Fitting a minibinder to a glycine cleavage system H-like protein

A glycine lies in a strand of the target, offering a binder backbone to pair with but no side chain to grip. The target is the lipoyl-binding domain of the glycine cleavage system H-like protein from Chlamydia pneumoniae. None of the binders here has been made or tested, so all structures and binding effects are predictions.

Target sequence: VVRLGLTEKMQKNLGAILHVDLPSVGSLCKEGEVLVILESSKSAIEVLSPVSGEVIDINLDLVDNPQKINEAPEGEGWLAVVR

Starting minibinder: PLILEQERYRLAAYPVEGGWDIILFRRGESEDAALFEIYIESDDGLSDEEIERIMRVYDRRAPRYERALQ

Structure prediction before any mutation:
Amino acid sequence: VVRLGLTEKMQKNLGAILHVDLPSVGSLCKEGEVLVILESSKSAIEVLSPVSGEVIDINLDLVDNPQKINEAPEGEGWLAVVR
Amino acid sequence: PLILEQERYRLAAYPVEGGWDIILFRRGESEDAALFEIYIESDDGLSDEEIERIMRVYDRRAPRYERALQ
Repeated sequence: VVRLGLTEKMQKNLGAILHVDLPSVGSLCKEGEVLVILESSKSAIEVLSPVSGEVIDINLDLVDNPQKINEAPEGEGWLAVVR
Repeated sequence: PLILEQERYRLAAYPVEGGWDIILFRRGESEDAALFEIYIESDDGLSDEEIERIMRVYDRRAPRYERALQ
């Protein structure tokens, strides 16, 4: 079971996060496959799954509050949990 | 830290409390100019071998991150 997110340095490099595309809980992902898409003021970046498994949780607060990735990327701004 | 060094890219994985920070950057550049940097946490921990496997996943995808940050 792994939880993943951006580091503090990475969110600074990306700038303000404006939109987050999250996977569905219960879906299967494969290592190296796109898991989350982030849209910032500067670019869009694909966060690839580090492992193959099942998505067991996502941070739904980011749908309405994508700025939490900037405010606390390693706390409230977590992205997804894969088993 | 664990290091995966290739011709054009280098990955570094640093153990931190509860998990690992994984950094992808161009070989010869500072980690502060990372192309991609994430953290991975696990309640049961992640072995060095598991992290090395994960680093190879990102190594194979490194060019897409380089293009994304242009």

The 70-residue binder pairs its fourth strand with that glycine, the target's Gly5, and lays its helix across the target's Leu48 and Pro50. Each design is compared with the reference, the best so far. Replaced residues always belong to the binder, and the partners they touch to the target.

What do I38Y, Y39H, Y58E and L69S do together? In the strand, Ile38 touches Gly5, while Tyr39 covers Leu4 through Thr7, Pro73 and Glu74. In the helix, Tyr58 holds Leu48 and Pro50, and Leu69 grazes Ser43.

Result: Predicted affinity decreases sharply. The binder shifts, His39 covers less surface, and Glu58 and Ser69 find no steady partner. Losing both tyrosines probably outweighs the new packing by Tyr38.

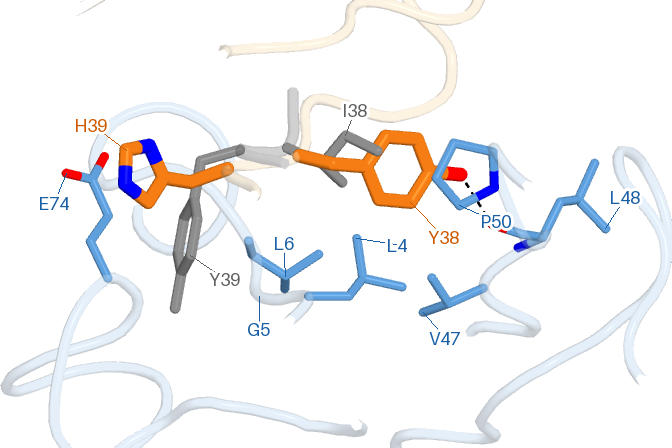
Y39H and I38Y, with old side chains gray, new ones orange, and target residues including Gly5 and Leu48 blue. Only one of the repeated predictions is pictured each time, with dashes for its possible hydrogen bonds; the discussion ignores those that don't recur across predictions.

How does E31P fare, in a loop where the binder's Glu31 only brushes Lys9?

Result: Predicted affinity holds about steady. Proline is similarly detached, suggesting that this side chain contributes little.

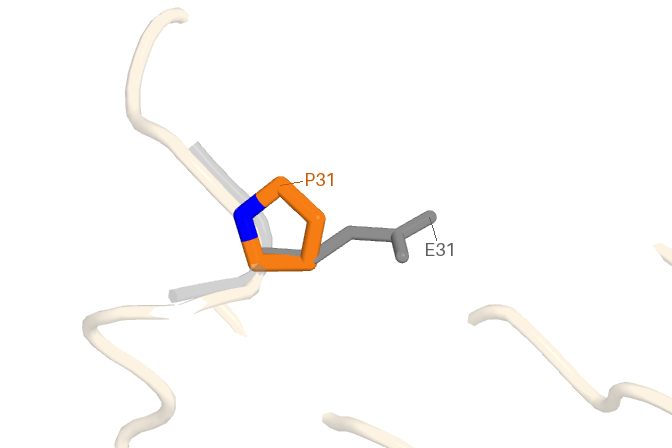
E31P, with no target residue near enough to draw.

What about D21K, F36I, I38V and Q70N? Asp21 grazes Thr7, Phe36 rests on Val47, Ile38 meets Gly5, and the terminal Gln70 has no steady partner.

Result: There is little change in predicted affinity. Lys21 forms a salt bridge with Glu74, Ile36 meets Met10 and Ile45, and Val38 reaches Leu4. The binder's Glu37 loses its hydrogen bond to Thr7, perhaps offsetting these gains.

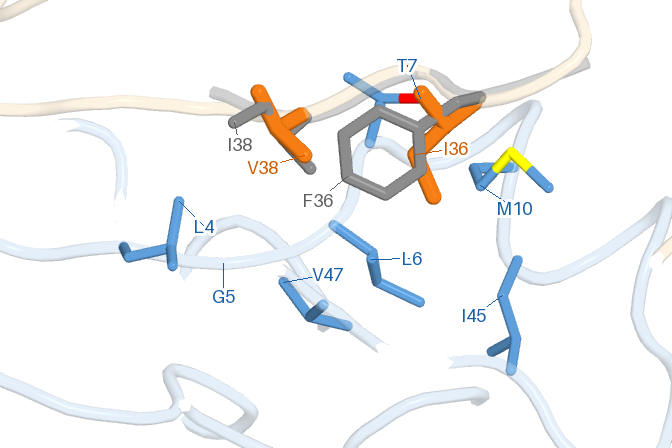
F36I and I38V near the target's Leu4, Met10, Ile45 and Val47.

What follows from R64E, which reverses a helix charge that pairs with the target's Glu46?

Result: Predicted affinity increases, and this design becomes the reference. The contacts do not explain why, since a salt bridge gives way to neighboring like charges.

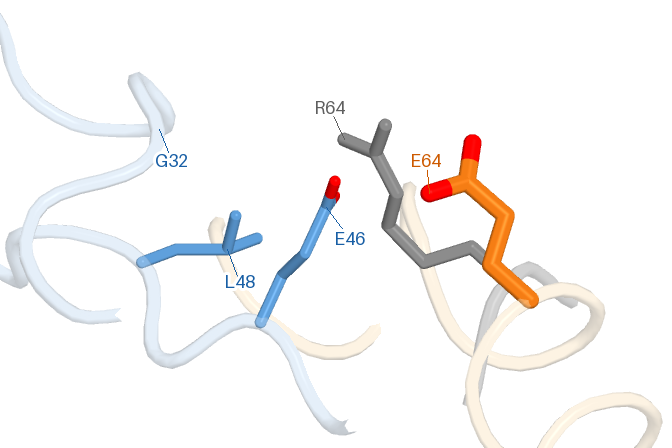
R64E beside the target's Gly32, Glu46 and Leu48.

How do L35V and L69M compare? Leu35 in the strand brushes Met10, and Leu69 at the helix end now touches Ile45.

Result: A slight increase in predicted affinity carries both forward. Val35 stays peripheral, while Met69 spreads over Met10, Asn13, Leu14 and Ile45. Its flexible, nonpolar chain is the likelier contributor, though neither replacement is tried alone.

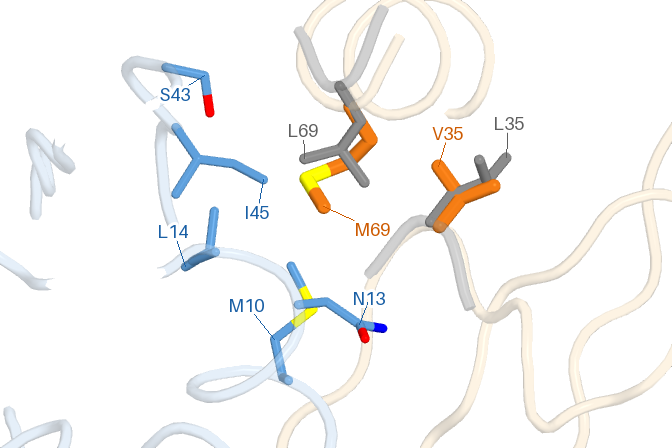
L69M and L35V with the target's Met10, Asn13, Leu14 and Ile45.

What happens with F36L, I38V, Y39R and I40L along the strand? Phe36 touches Ile45 and Val47, Ile38 now sits loosely, Tyr39 hydrogen-bonds to the Pro73 backbone, and Ile40 meets Val2 and Pro50.

Result: Predicted affinity decreases. Arg39 pairs with Glu74, and Val38 and Leu40 reach Leu4, but Leu36 hardly makes contact. Lost aromatic packing may be the cost.

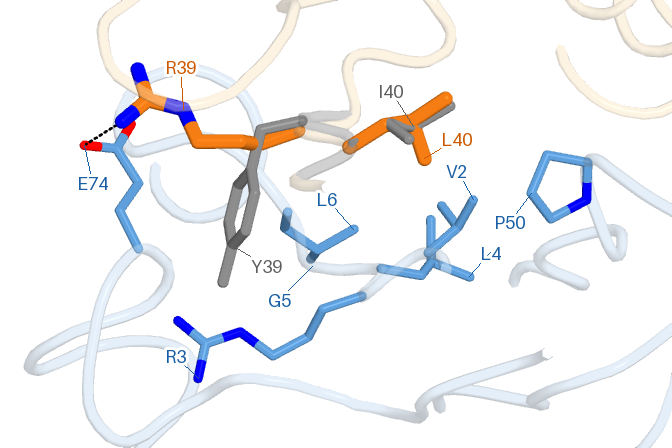
Y39R and I40L near the target's Val2, Leu4, Pro50 and Glu74.

What if Y39R comes with A33D? Tyr39 lies along the target strand, whereas Ala33, in a loop, has no lasting contact.

Result: Predicted affinity is essentially unchanged. Asp33 stays unengaged, and Arg39 trades broad packing for the Glu74 salt bridge.

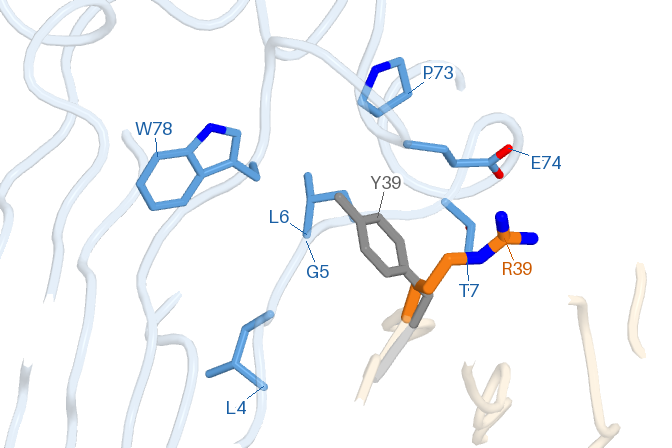
Y39R with the target's Gly5, Pro73 and Glu74.

And Y39R alone, replacing the same ring beside the target's Gly5 and Pro73?

Result: Here predicted affinity decreases. Arg39 keeps the backbone pairing, but its salt bridge apparently does not repay the lost ring. The comparison suggests that A33D compensates, although no direct contact shows how.

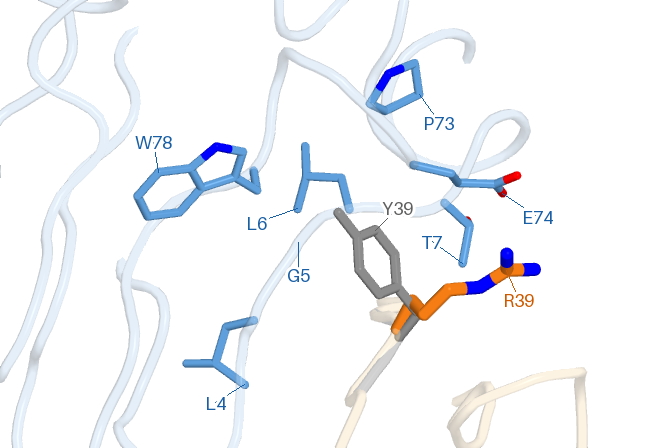
Y39R beside the target's Leu4 through Thr7 and Glu74.

Does pairing A33D with I38V matter? Ala33 is free of the target, and Ile38 skims Gly5 through Thr7.

Result: Predicted affinity stays about level. Val38 reaches Leu4 and Asp33 finds no partner, so any benefit from A33D seems to depend on context.

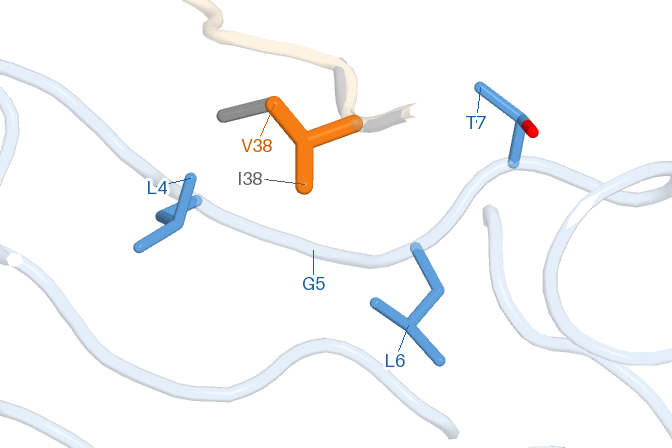
I38V alongside the target's Leu4 through Thr7.

What comes of E31Q, Y39Q, I54V and V57T? The binder's Glu31 has a backbone hydrogen bond with Lys9, and Tyr39 covers the target strand. In the helix, Ile54 touches Pro50 and Val51, and Val57 meets the target's Glu31 and Leu48.

Result: The decrease in predicted affinity is large. Thr57 gains a hydrogen bond, but Gln31 loses one, Gln39 covers less, and Val54 misses Val51. Thinner packing is a plausible cause.

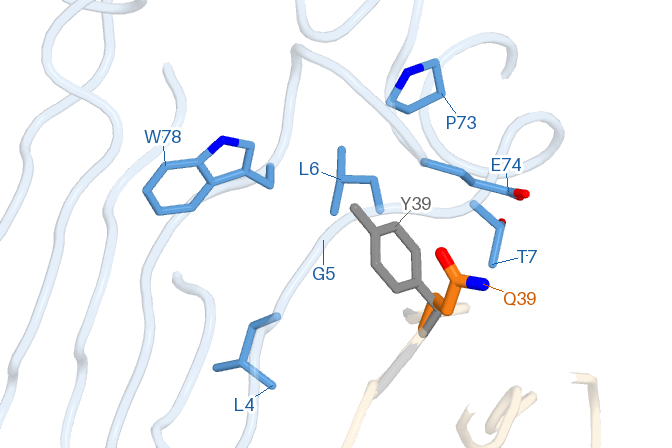
Y39Q near the target's Gly5, Pro73 and Glu74.

How about Y39V with Y65I? Tyr39 bonds to the Pro73 backbone, while Tyr65 in the helix covers Ile45, Glu46 and Leu48, bonding to the backbone of the last two.

Result: Predicted affinity decreases steeply. Val39 retains only Gly5, and Ile65 only Leu48. These smaller side chains lack tyrosine's reach and hydroxyl, which probably matters against exposed backbone.

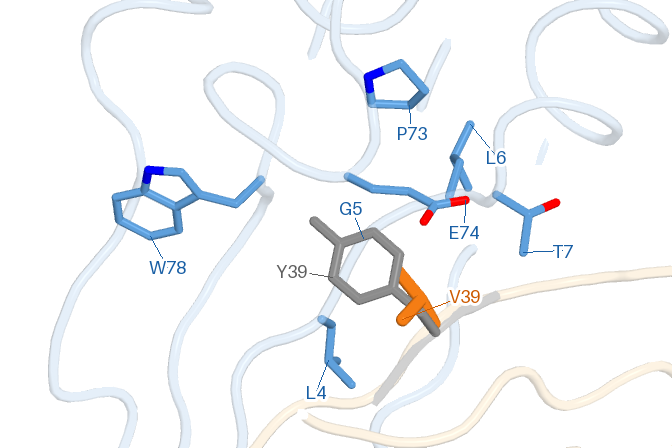
Y39V with the target's Gly5, Thr7 and Pro73.

Where do A33D, E37S, Y39R and I40L lead? Ala33 is unengaged, Glu37 bonds to Thr7 and Lys9, Tyr39 spans the target strand, and Ile40 touches Val2 and Pro50.

Result: Predicted affinity increases, and all four enter the reference. Asp33 brushes Asn13, Ser37 keeps the Thr7 hydrogen bond, Arg39 pairs with Glu74, and Leu40 adds Leu4. The small serine may let the binder's Asp21 and Ile23 settle against Thr7 and Lys9, but the gain belongs to the combination.

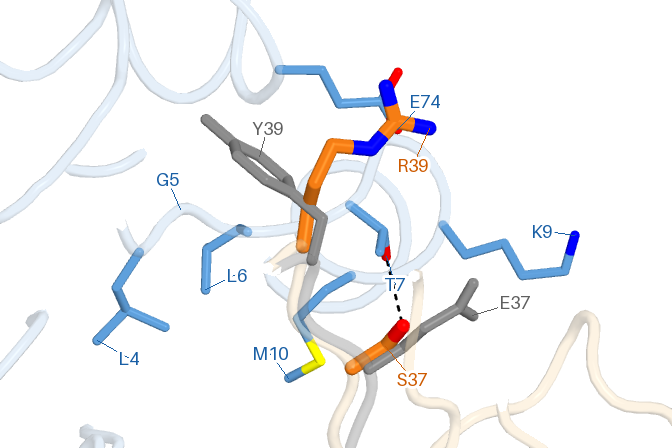
Y39R and E37S near the target's Thr7, Lys9, Met10 and Glu74.

What is the effect of I38Q, E41Y, V57A and M69E? Ile38 now touches Leu4, Glu41 forms a salt bridge with Arg3, Val57 meets the target's Glu31, and Met69 covers the patch around Leu14.

Result: Predicted affinity decreases greatly, and the binder cannot be placed reliably. Putting polar groups on nonpolar surfaces could be responsible, but there are no dependable contacts to inspect.

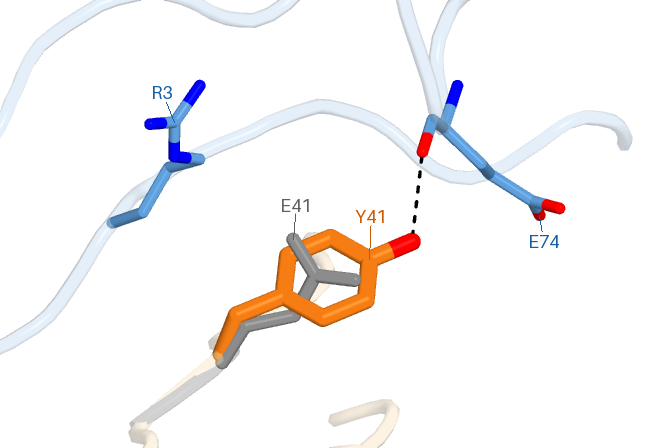
E41Y with the target's Arg3 and Glu74.

What do S37D and S42D bring? Ser37 hydrogen-bonds to Thr7, and Ser42, just past the strand, to the Val1 backbone.

Result: A large decrease in predicted affinity follows. Both bonds survive and Asp37 adds a salt bridge with Lys9, so these contacts leave the loss unexplained.

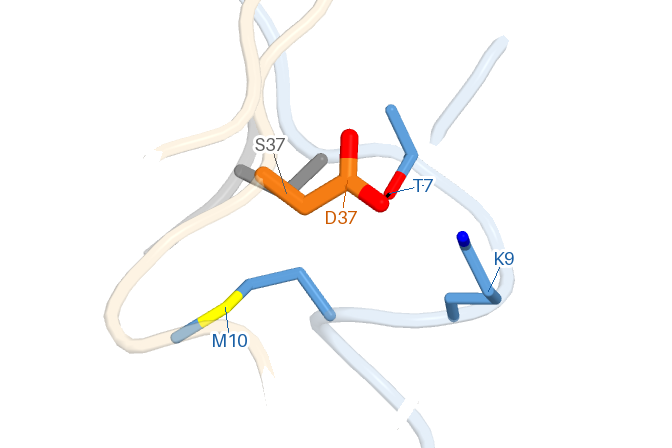
S37D beside the target's Thr7, Lys9 and Met10.

How do S37F and E41Y play out, where Ser37 bonds to Thr7 and Glu41 pairs with Arg3?

Result: Predicted affinity decreases markedly. Both rings lie against the target, but the Thr7 hydrogen bond and Arg3 salt bridge disappear. Bulk seems a poor substitute for those polar links.

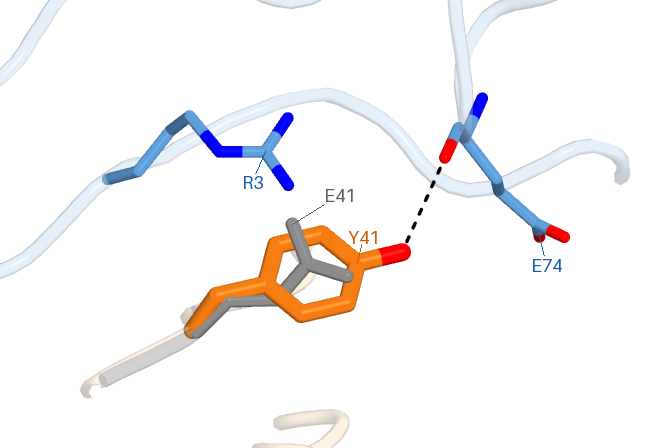
E41Y near the target's Arg3 and Glu74.

What about R39W, I54V, Y65L and M69F? Arg39 pairs with Glu74, Ile54 touches Pro50 and Val51, Tyr65 bonds to the Glu46 and Leu48 backbone, and Met69 reaches from Met10 to Ile45.

Result: Predicted affinity decreases sharply. Trp39 makes broad contact, but Val54 loses Val51, Leu65 loses the hydrogen bonds, and Phe69 misses Ile45. The helix losses may dominate.

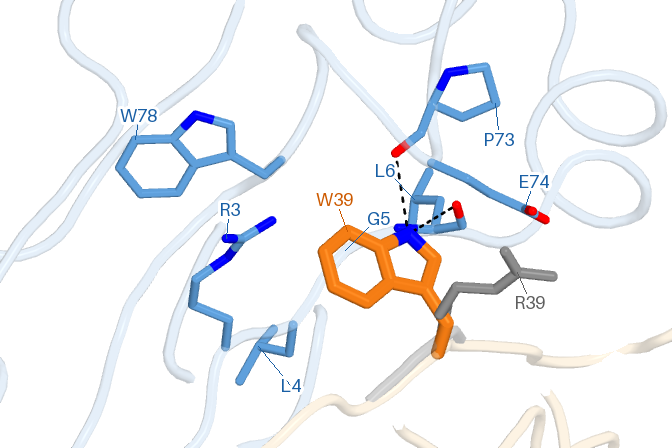
R39W among the target's Arg3, Gly5, Pro73, Glu74 and Trp78.

What happens with V35L, S37E, R61G and M69L? Val35 skims Met10, Ser37 bonds to Thr7, Arg61 holds the Gly32 backbone and Leu48, and Met69 covers the Leu14 patch.

Result: Predicted affinity decreases. Glu37 regains the Lys9 salt bridge, but Leu35, Gly61 and Leu69 scarcely reach the target. A looser helix contact is a likely cause, and glycine may also destabilize the helix itself.

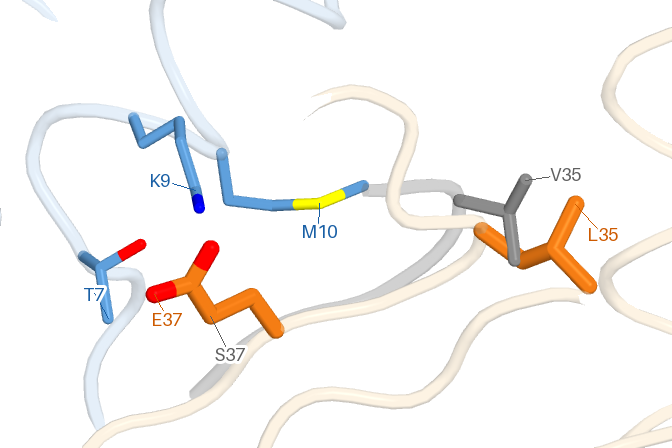
S37E and V35L near the target's Thr7, Lys9 and Met10.

The best design overall carries A33D, L35V, E37S, Y39R, I40L, R64E and L69M, and its predicted affinity is far above the starting design's.

Final sequence: PLILEQERYRLAAYPVEGGWDIILFRRGESEDDAVFSIRLESDDGLSDEEIERIMRVYDRRAPEYERAMQ

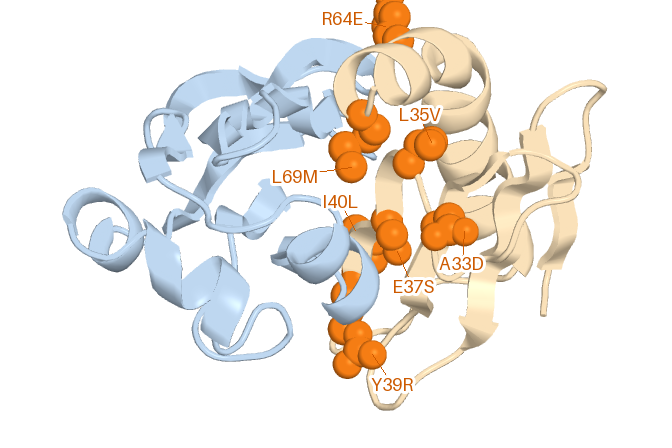
The final complex, with the target pale blue, the binder pale orange, and side chains that differ from the start as orange spheres.

The predictions favor a binder strand paired with the target's Arg3 and Gly5, with nonpolar side chains at binder positions 36, 38 and 40 and a glutamate at 41 facing Arg3. Position 39 suits tyrosine, while arginine comes out ahead only alongside the binder's Asp33, Ser37 and Leu40.

Along the binder's helix, they favor Ile54 against Pro50 and Val51, the backbone-bonding side chains of Tyr58, Arg61 and Tyr65, glutamate over arginine at 64, and a flexible methionine at 69. They disfavor shrinking the helix anchors, or placing aspartates at 37 and 42 or rings at 37 and 41, though each of these warnings rests on replacements made in combination.